Tuning a nanobody against the protease Prp

The surface this nanobody covers on Prp, a ribosomal processing cysteine protease, runs from a helix through a short turn and along a strand, with a second loop alongside. The binder's CDR2 loop lies against the helix and turn, CDR3 follows the strand to the second loop, and CDR1 meets the strand's far end.

Target sequence: MIQATFIRRKGILESVELTGHAGSGEYGFDIVCAAVSTLSMNLVNALEVLADCTVSLQMDEFDGGYMKIDLSYITNKSDEKVQLLFEAFLLGITNLAENSPEFVTAKIMTQ

Starting nanobody: EVQLLESGGGLVQAGDSLRLSCAASGRTLRYYVVGWFRQAPGKEREFVAAIGLFGGLTYYADSVKGRFTISRDNAKNTVYLQMNSLKPEDTAIYYCAAINDIKDDDFSTASQYQYWGQGTQVTVSS

This is the structural model for those sequences.
């Protein structure tokens, strides 16, 4: 099960933490894992290239078990471009969770 | 653990160019901000340049802007510092450093960097 936990503080998306298991490795799960990985790396790349925002990216390199994308300490985190890109990522993950609830859960923690 | 090894230093004349390399082992540099710092004898270590995760953002000290170029080649797990129009005041030991747990988006702050190479000497004469 892939778990995505978003932190929103005072209306601003500040981080996402992704955890997953190497479950069955079955056809449906492999597709969802690839989708999450692609969306996540696109977010990091787009934030840097399109929004001048270098994020903190922490990864456990074994089997993609852990990833954290963190803007909480970034000066321009509240910029319109930054938040639009992060909100688009949240939308993409939420759609995956709705369409594949056996493989993905997403929650937003508001603070 | 990422391990960093600088190379490419040497003795050159003013106006010459050098390219420094920072090769990583143990882990991929893809997920790290990488910076170059330098320390001249009797001086504090100073920021030179830094590069973001995908090479879309680069940062330079004012003293090297327009002369130095930082770049990365993730396939070779290496970051480069191309140093053009070298001056005697560029003489220093050059250190490569890396960080992935960013607490401050001012990448010129040496204390933020967790991993450091051993350094390579650059000497610019005349």
């Amino acid at each position: 099960m892939i778990q995505a936990t978003f932190i929103r503080r005072k209306g601003i998306l500040e981080s996402v933490e992704l955890t997953g298991h190497a479950g069955s490795g079955e056809y449906g799960f492999d597709i969802v894992c690839a989708a999450v990985s692609t969306l996540s790396m696109n977010l990091v790349n787009a934030l840097e290239v399109l929004a001048d925002c270098t994020v903190s990216l922490q990864m456990d390199e074994f089997d993609g078990g852990y990833m954290k994308i963190d803007l909480s300490y970034i000066t321009n985190k509240s910029d319109e471009k930054v938040q639009l890109l992060f909100e688009a990522f949240l939308l993409g993950i939420t759609n995956l969770a709705e369409n594949s609830p056996e493989f993905v859960t997403a929650k937003i923690m508001t603070q | 653990e990422v391990q960093l090894l600088e190379s490419g230093g040497g003795l050159v004349q003013a106006g010459d160019s050098l390219r420094l390399s920072c090769a990583a082992s143990g882990r991929t540099l893809r997920y790290y901000v990488v910076g170059w710092f330098r320390q001249a004898p009797g001086k504090e270590r100073e920021f030179v340049a830094a590069i973001g995760l995908f090479g879309g953002l680069t940062y330079y000290a004012d003293s090297v802007k327009g002369r130095f170029t930082i770049s990365r080649d993730n396939a070779k797990n290496t970051v480069y510092l191309q140093m053009n129009s070298l001056k005697p005041e560029d003489t220093a030991i050059y250190y490569c450093a890396a960080i992935n747990d960013i607490k401050d988006d001012d990448f010129s702050t040496a204390s933020q960097y967790q991993y450091w190479g051993q350094g390579t000497q650059v000497t610019v004469s005349s």

All structures and outcomes here are computed predictions, not laboratory measurements. Residues are numbered sequentially along each chain, not by an antibody scheme. Each variant is built on and compared with the working design, the best one so far.

1. Should mutating aspartate 101 to serine be avoided? This CDR3 residue hydrogen-bonds to Gln58 on the target's strand. Result: Yes, predicted binding drops sharply. No reliable complex emerges, perhaps because serine is too short to reach the glutamine.

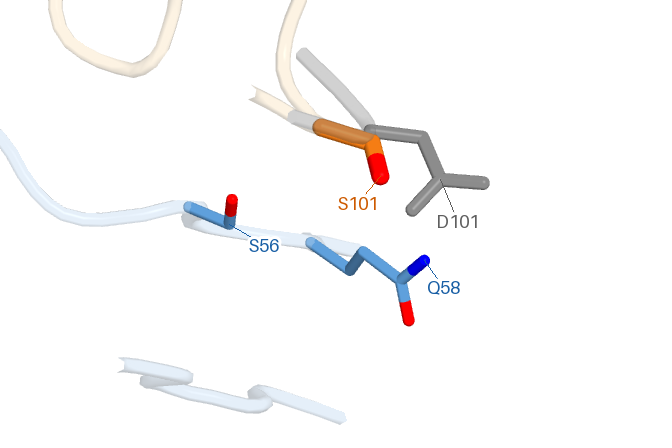
Aspartate 101 to serine near target Ser56 and Gln58, with the old side chain gray, the new one orange and target residues blue. Only one of the repeated predictions is pictured each time, with dashes for its possible hydrogen bonds; the discussion ignores those that don't recur across predictions.

2. If I change arginine 27 to lysine and glycine 55 to leucine, does binding go down? In CDR1, Arg27 hydrogen-bonds to the backbone of target Met59; in CDR2, Gly55 grazes target Glu48. Result: Yes, it is predicted to fall steeply. The binder finds no convincing position. Leucine may crowd the helix, though the lysine could also be responsible.

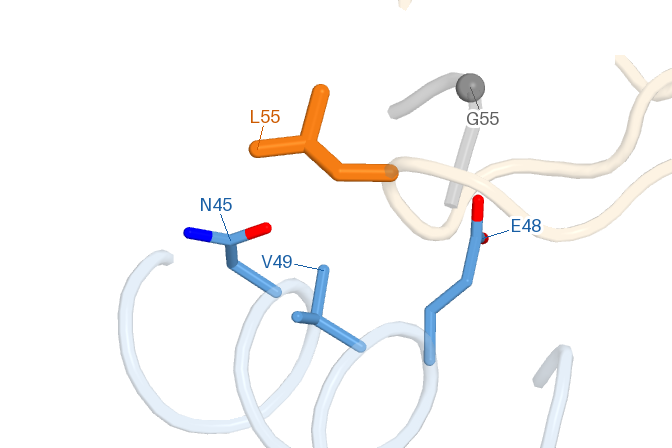
Glycine 55 to leucine, overlaid on the earlier pose, near target Asn45, Glu48 and Val49.

3. Do glycine 55 to phenylalanine and asparagine 100 to alanine improve binding? Gly55 sits by the target's helix, and Asn100 in CDR3 makes a backbone hydrogen bond with target Ser56. Result: No, modelled binding is far worse. The placement is uncertain. A ring may not fit where glycine was, or CDR3 may need asparagine to hold its shape.

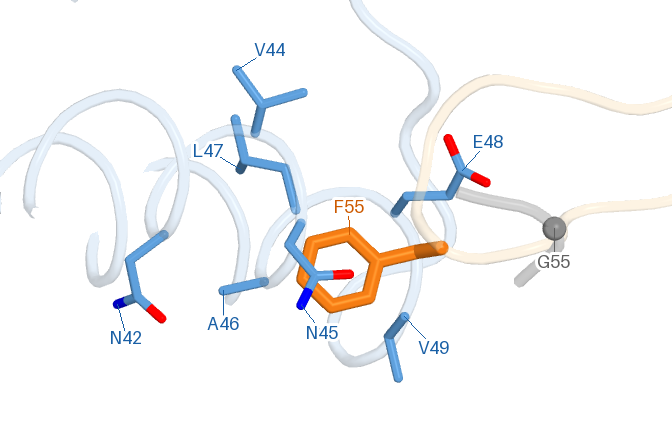
Glycine 55 to phenylalanine, overlaid on the earlier pose, near target Val44, Asn45, Glu48 and Val49.

4. Is this binder improved by aspartate 105 to leucine? Asp105 in CDR3 rests against target Ile74 and Thr75, hydrogen-bonding to the threonine's backbone and side chain. Result: It appears not; predicted binding worsens greatly. No dependable arrangement is found. Leucine is similar in size, but its side chain cannot hydrogen-bond, which probably costs the grip on this loop.

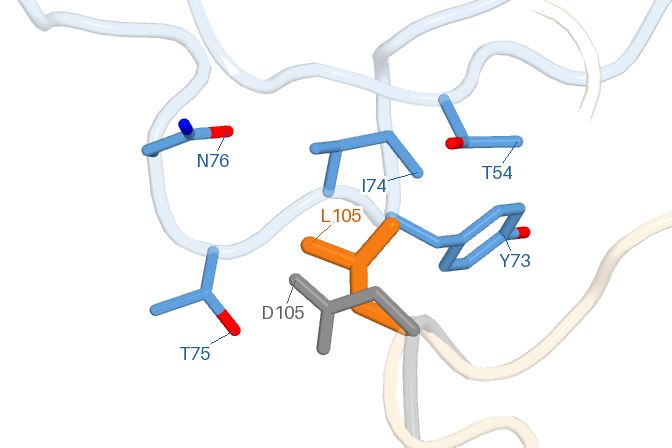
Aspartate 105 to leucine, overlaid on the earlier pose, near target Tyr73, Ile74 and Thr75.

5. Where does a variant with aspartate 101 to leucine and aspartate 104 to leucine stand? Asp101 bonds to target Gln58, while Asp104 only brushes target Tyr73. Result: Far behind the working design in predicted binding. The complex is poorly defined. Losing Asp101 was costly on its own and may be enough to explain this.

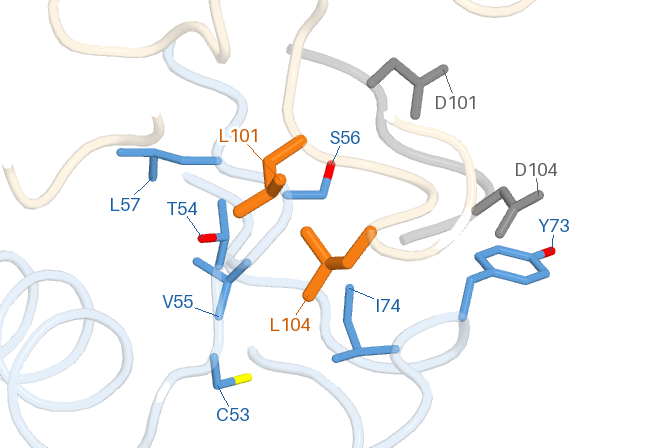
Aspartates 101 and 104 to leucine, overlaid on the earlier pose, near target Ser56, Leu57 and Tyr73.

6. Should glycine 52 to serine and leucine 57 to isoleucine be avoided? In CDR2, Gly52 lightly touches target Glu48 and Thr54, and the binder's Leu57 lies against target Glu48 and Asp52. Result: No, they boost predicted binding, and this becomes the working design. Ser52 hydrogen-bonds to Glu48 and nestles against it, and the binder's Phe54 now leans on that glutamate too. Ile57 keeps leucine's contacts and adds target Cys53 and Thr54. A hydroxyl suits a carboxylate, and the branched isoleucine may fit the turn better, but their contributions cannot be separated.

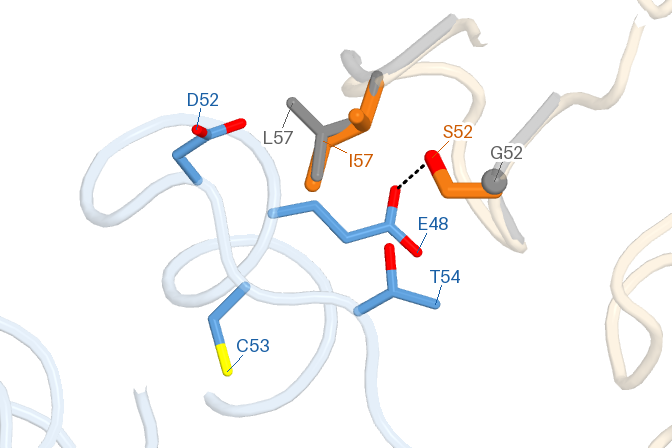
Leucine 57 to isoleucine and glycine 52 to serine, with target Glu48, Asp52, Cys53 and Thr54.

7. If I introduce phenylalanine 54 to threonine and phenylalanine 107 to alanine, does binding go down? Phe54 in CDR2 covers target Met41, Val44, Asn45 and Glu48, with a backbone hydrogen bond to the last. Phe107 in CDR3 rests on target Thr54. Result: Yes, the predicted drop is large. The binder has no clear placement, plausibly because the smaller side chains bury much less surface.

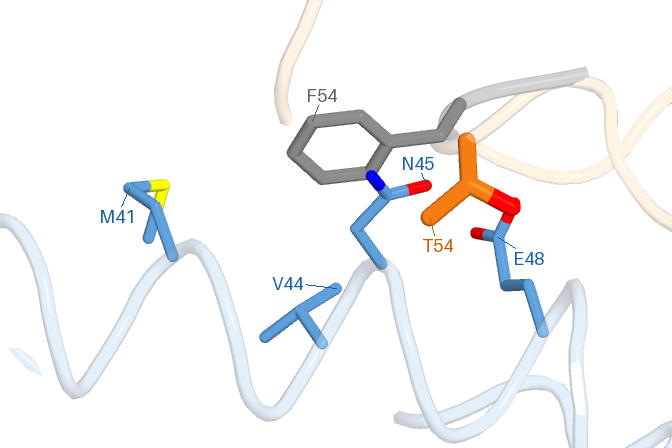
Phenylalanine 54 to threonine, overlaid on the earlier pose, near target Met41, Val44, Asn45 and Glu48.

8. Do serine 52 to glycine, aspartate 101 to arginine and isoleucine 102 to phenylalanine improve binding? Ser52 bonds to target Glu48 and Asp101 to target Gln58; Ile102 lies on target Ser56 and makes a backbone hydrogen bond with it. Result: No, computed binding is much worse. Phe102 spreads over target Thr54, Val55, Ser56 and Ile74, and the binder's Tyr31 reaches target Met41. However, all the mutated positions lose their hydrogen bonds, with Arg101 merely resting on Gln58. The binder's Tyr59 also loses a bond to target Thr54, and its Phe54 packs less against Glu48. The added packing apparently cannot make up for these losses.

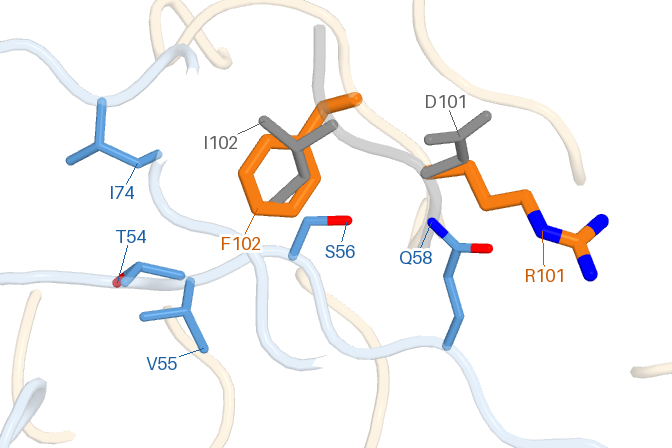
Isoleucine 102 to phenylalanine and aspartate 101 to arginine, with target Thr54, Val55, Ser56, Gln58 and Ile74.

9. Is the binder improved by tyrosine 31 to isoleucine, glycine 55 to tryptophan and lysine 103 to glutamate? Tyr31 in CDR1 sits on target Met59, Gly55 now makes a backbone hydrogen bond to target Glu48, and Lys103 lies along target Tyr73. Result: It appears not; expected binding falls a long way. No trustworthy complex forms. Bulk at position 55 is again a suspect, though a lost ring and a reversed charge accompany it.

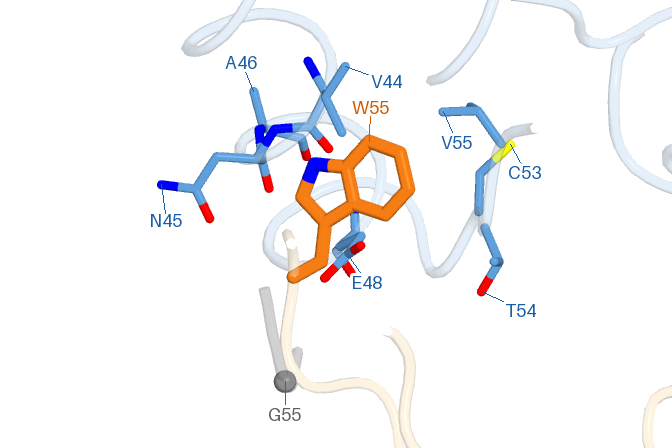
Glycine 55 to tryptophan, overlaid on the earlier pose, near target Val44, Asn45 and Glu48.

10. Where does the aspartate 101 to asparagine variant stand? Asp101 still hydrogen-bonds to target Gln58. Result: Far behind, by prediction. The binding arrangement becomes uncertain. Asparagine has nearly the same shape as aspartate, so reach alone cannot explain the serine outcome; the charged carboxylate itself seems to matter.

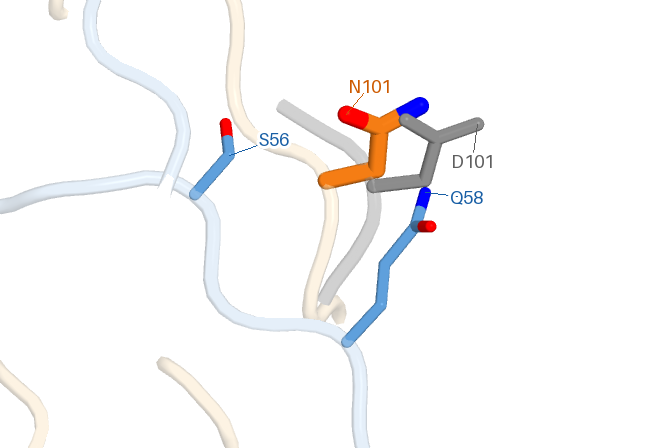
Aspartate 101 to asparagine, with target Ser56 and Gln58.

11. Should serine 52 to aspartate and asparagine 100 to threonine be avoided? Ser52 bonds to target Glu48, and Asn100 makes its backbone bond with target Ser56. Result: Yes, as a pair they greatly weaken predicted binding. The binder lacks a settled position. Aspartate would put a negative charge beside Glu48, and branched threonine might distort CDR3.

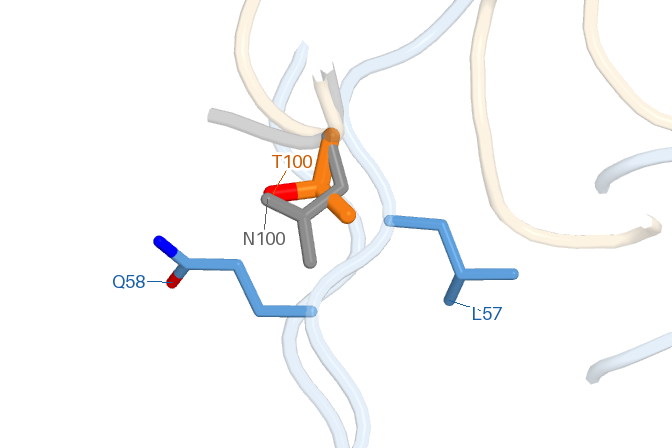
Asparagine 100 to threonine, overlaid on the earlier pose, near target Leu57 and Gln58.

12. If I mutate aspartate 104 to glycine, does binding go down? Asp104 makes only glancing contact with target Tyr73. Result: Yes, modelled binding declines. Glycine brushes Tyr73 just as lightly, so the contacts offer no explanation. It may leave CDR3 too flexible.

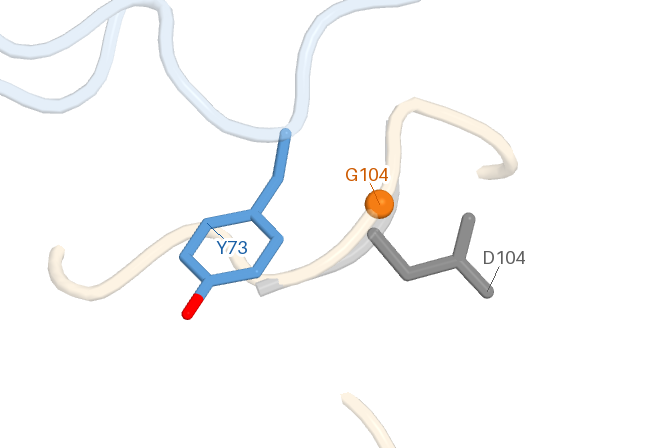
Aspartate 104 to glycine, with target Tyr73.

13. Do glycine 55 to aspartate and asparagine 100 to serine improve binding? These residues make backbone hydrogen bonds with target Glu48 and Ser56, respectively. Result: No, predicted binding is far poorer. No clear complex emerges. Aspartate could repel Glu48, or position 55 may need a backbone bend that favors glycine; the serine's share is unknown.

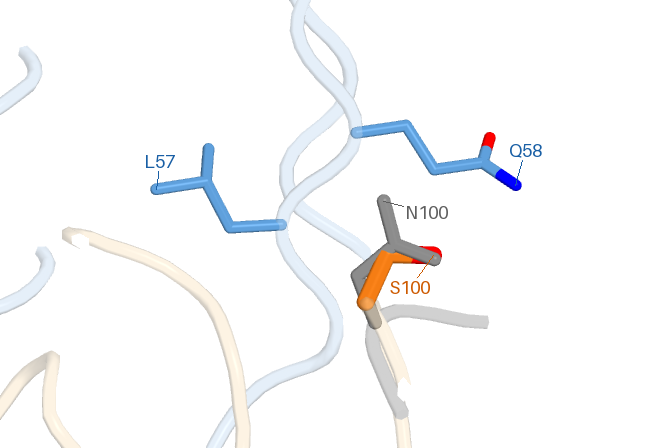
Asparagine 100 to serine, overlaid on the earlier pose, near target Leu57 and Gln58.

14. Is the binder improved by serine 52 to threonine and phenylalanine 54 to tyrosine? Both residues contact target Glu48, and Phe54 also covers Met41, Val44 and Asn45 on the same helix. Result: It appears not; computed binding suffers badly. The placement is unreliable. The mutations add just a methyl and a hydroxyl, suggesting a tight fit at one or both sites.

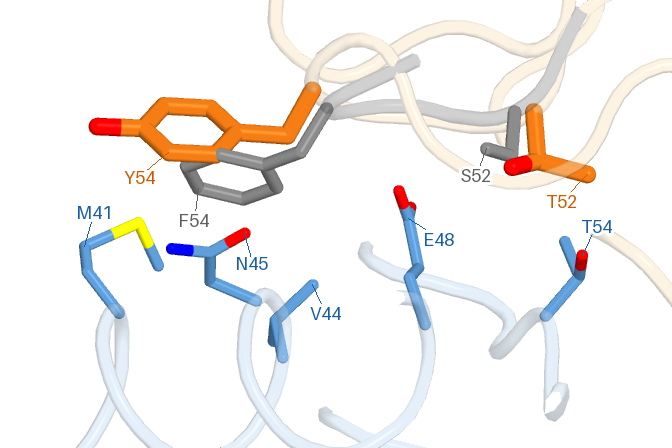
Phenylalanine 54 to tyrosine and serine 52 to threonine, overlaid on the earlier pose, near target Met41, Val44, Asn45 and Glu48.

15. Where does a variant with isoleucine 57 to arginine, lysine 103 to phenylalanine and aspartate 105 to serine stand? Ile57 packs against target Glu48 and the turn from Asp52 to Thr54. Lys103 lies on target Tyr73, and Asp105 grips target Ile74 and Thr75. Result: Far behind in predicted binding. No credible arrangement appears, although arginine might seem to suit the acidic patch. Losing Asp105 could be sufficient, but the mutations are not separated.

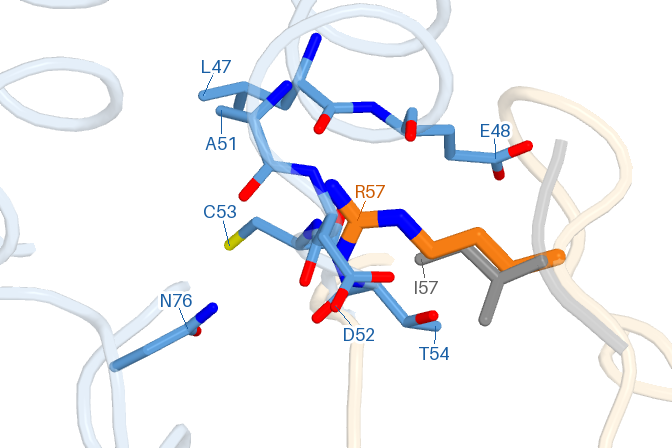
Isoleucine 57 to arginine, overlaid on the earlier pose, near target Glu48, Asp52, Cys53 and Thr54.

16. Should arginine 27 to isoleucine be avoided? In the working design, Arg27 only skims target Met59. Result: No, predicted binding rises, and the mutation is carried forward. Ile27 just grazes target Glu61, which hardly accounts for the gain. A shorter, less mobile side chain may help CDR1 settle.

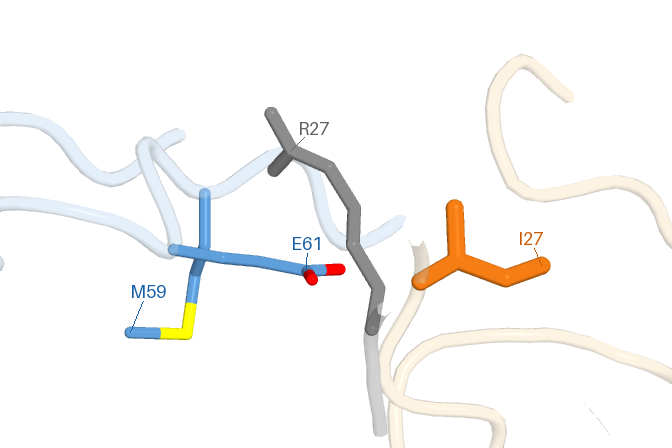
Arginine 27 to isoleucine, with target Met59 and Glu61.

17. If I introduce arginine 30 to glycine, glycine 56 to alanine and serine 111 to glutamate, does binding go down? Gly56 in CDR2 makes a backbone hydrogen bond to target Glu48. Arg30 in CDR1 and Ser111 in CDR3 have no lasting target contact. Result: No, it is predicted to go up, and all three join the working design. Ala56 packs against target Glu48 and Val49 in place of that bond, while Gly30 and Glu111 still make no steady contact. A methyl filling a small hydrophobic gap is a plausible reason, but the other mutations could act indirectly.

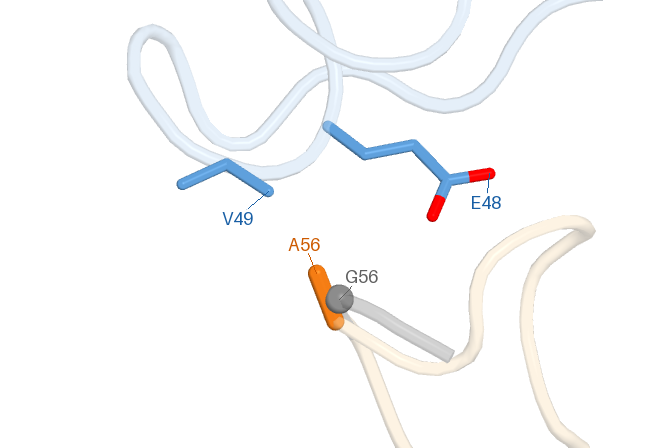
Glycine 56 to alanine, with target Glu48 and Val49.

18. Does aspartate 105 to arginine improve binding? Asp105 still contacts target Ile74 and hydrogen-bonds to target Thr75. Result: No, modelled binding is much worse. Arg105 rests on Ile74, but the Thr75 bonds disappear. CDR2 loosens too: Phe54, Ile57 and Tyr59 lose their respective contacts with target Met41, Cys53 and Thr54. Like leucine, arginine lacks a side-chain hydrogen-bond acceptor, which this loop seems to require.

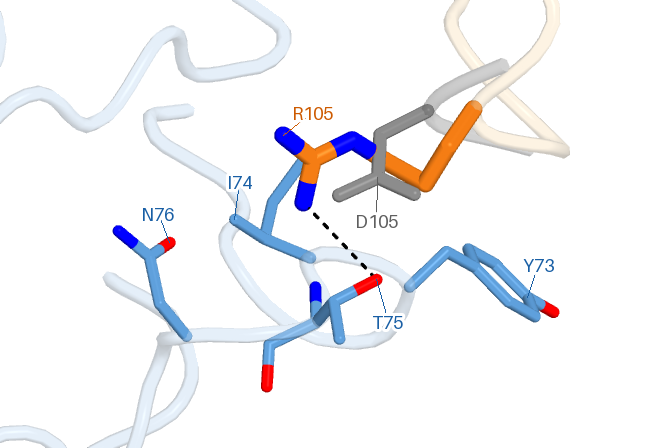
Aspartate 105 to arginine, with target Tyr73, Ile74 and Thr75.

19. Is the binder improved by leucine 53 to phenylalanine, phenylalanine 54 to histidine and asparagine 100 to phenylalanine? Leu53 touches target Leu57, Phe54 covers the target's helix, and both make backbone bonds to target Glu48. Asn100 has its backbone bond with target Ser56 and also bonds to target Leu57's backbone. Result: It appears not; predicted binding drops heavily. The complex is ill defined. The new phenylalanines may crowd the strand, and histidine may be too polar for the helix patch.

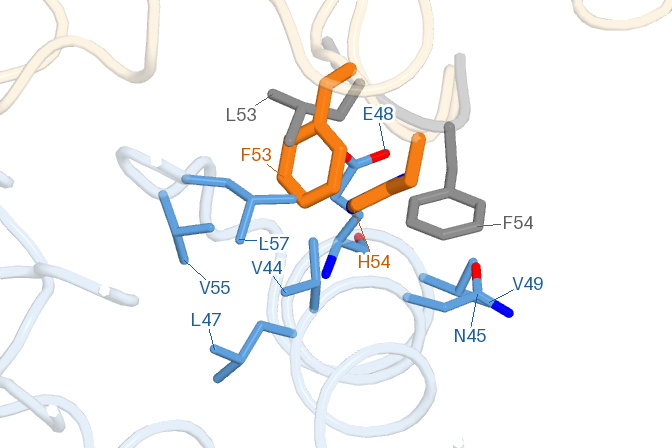
Phenylalanine 54 to histidine and leucine 53 to phenylalanine, overlaid on the earlier pose, near target Val44, Asn45, Glu48 and Leu57.

The best design is variant 17, which differs from the start by Ile27, Gly30, Ser52, Ala56, Ile57 and Glu111. Its predicted binding is far better than the starting nanobody's, and its interface is modelled with confidence.

Final sequence: EVQLLESGGGLVQAGDSLRLSCAASGITLGYYVVGWFRQAPGKEREFVAAISLFGAITYYADSVKGRFTISRDNAKNTVYLQMNSLKPEDTAIYYCAAINDIKDDDFSTAEQYQYWGQGTQVTVSS

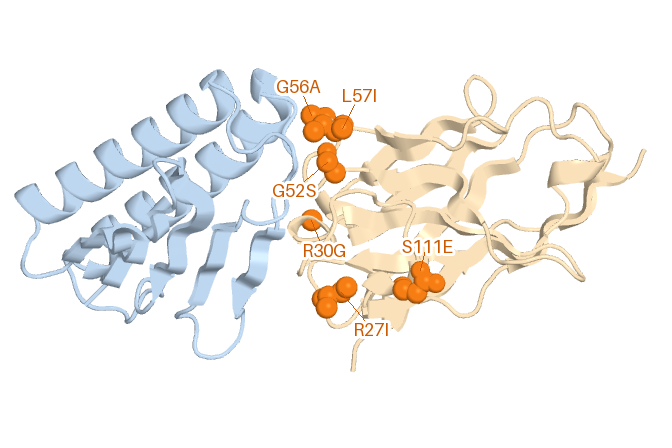
The final complex, with the target pale blue, the binder pale orange and side chains that differ from the start as orange spheres.

So what does Prp want? At the helix and turn, the predictions favor a close-fitting CDR2: a small hydrogen-bond donor at binder position 52 for target Glu48, phenylalanine at 54 over target Met41 and Val44, glycine at 55, alanine at 56 against target Val49, and isoleucine at 57. These preferences all come from combined mutations, so each is tentative.

Along the strand and second loop, the predictions favor a polar CDR3, with Asn100 and Ile102 making backbone bonds to target Ser56. The clearest evidence is for aspartate at 105, bonded to target Thr75, and at 101, even though Asp101 ends up packing against target Gln58 rather than bonding to it. Aspartate also beats glycine at 104. In CDR1, isoleucine is preferred to arginine at 27, while Tyr31 covers target Leu57, Met59 and Glu61, and Thr28 bonds to that glutamate.

The predictions argue against replacing the CDR3 aspartates and, less directly, against bulk at binder position 55, negative charge beside target Glu48, and trading hydrogen bonds for larger side chains.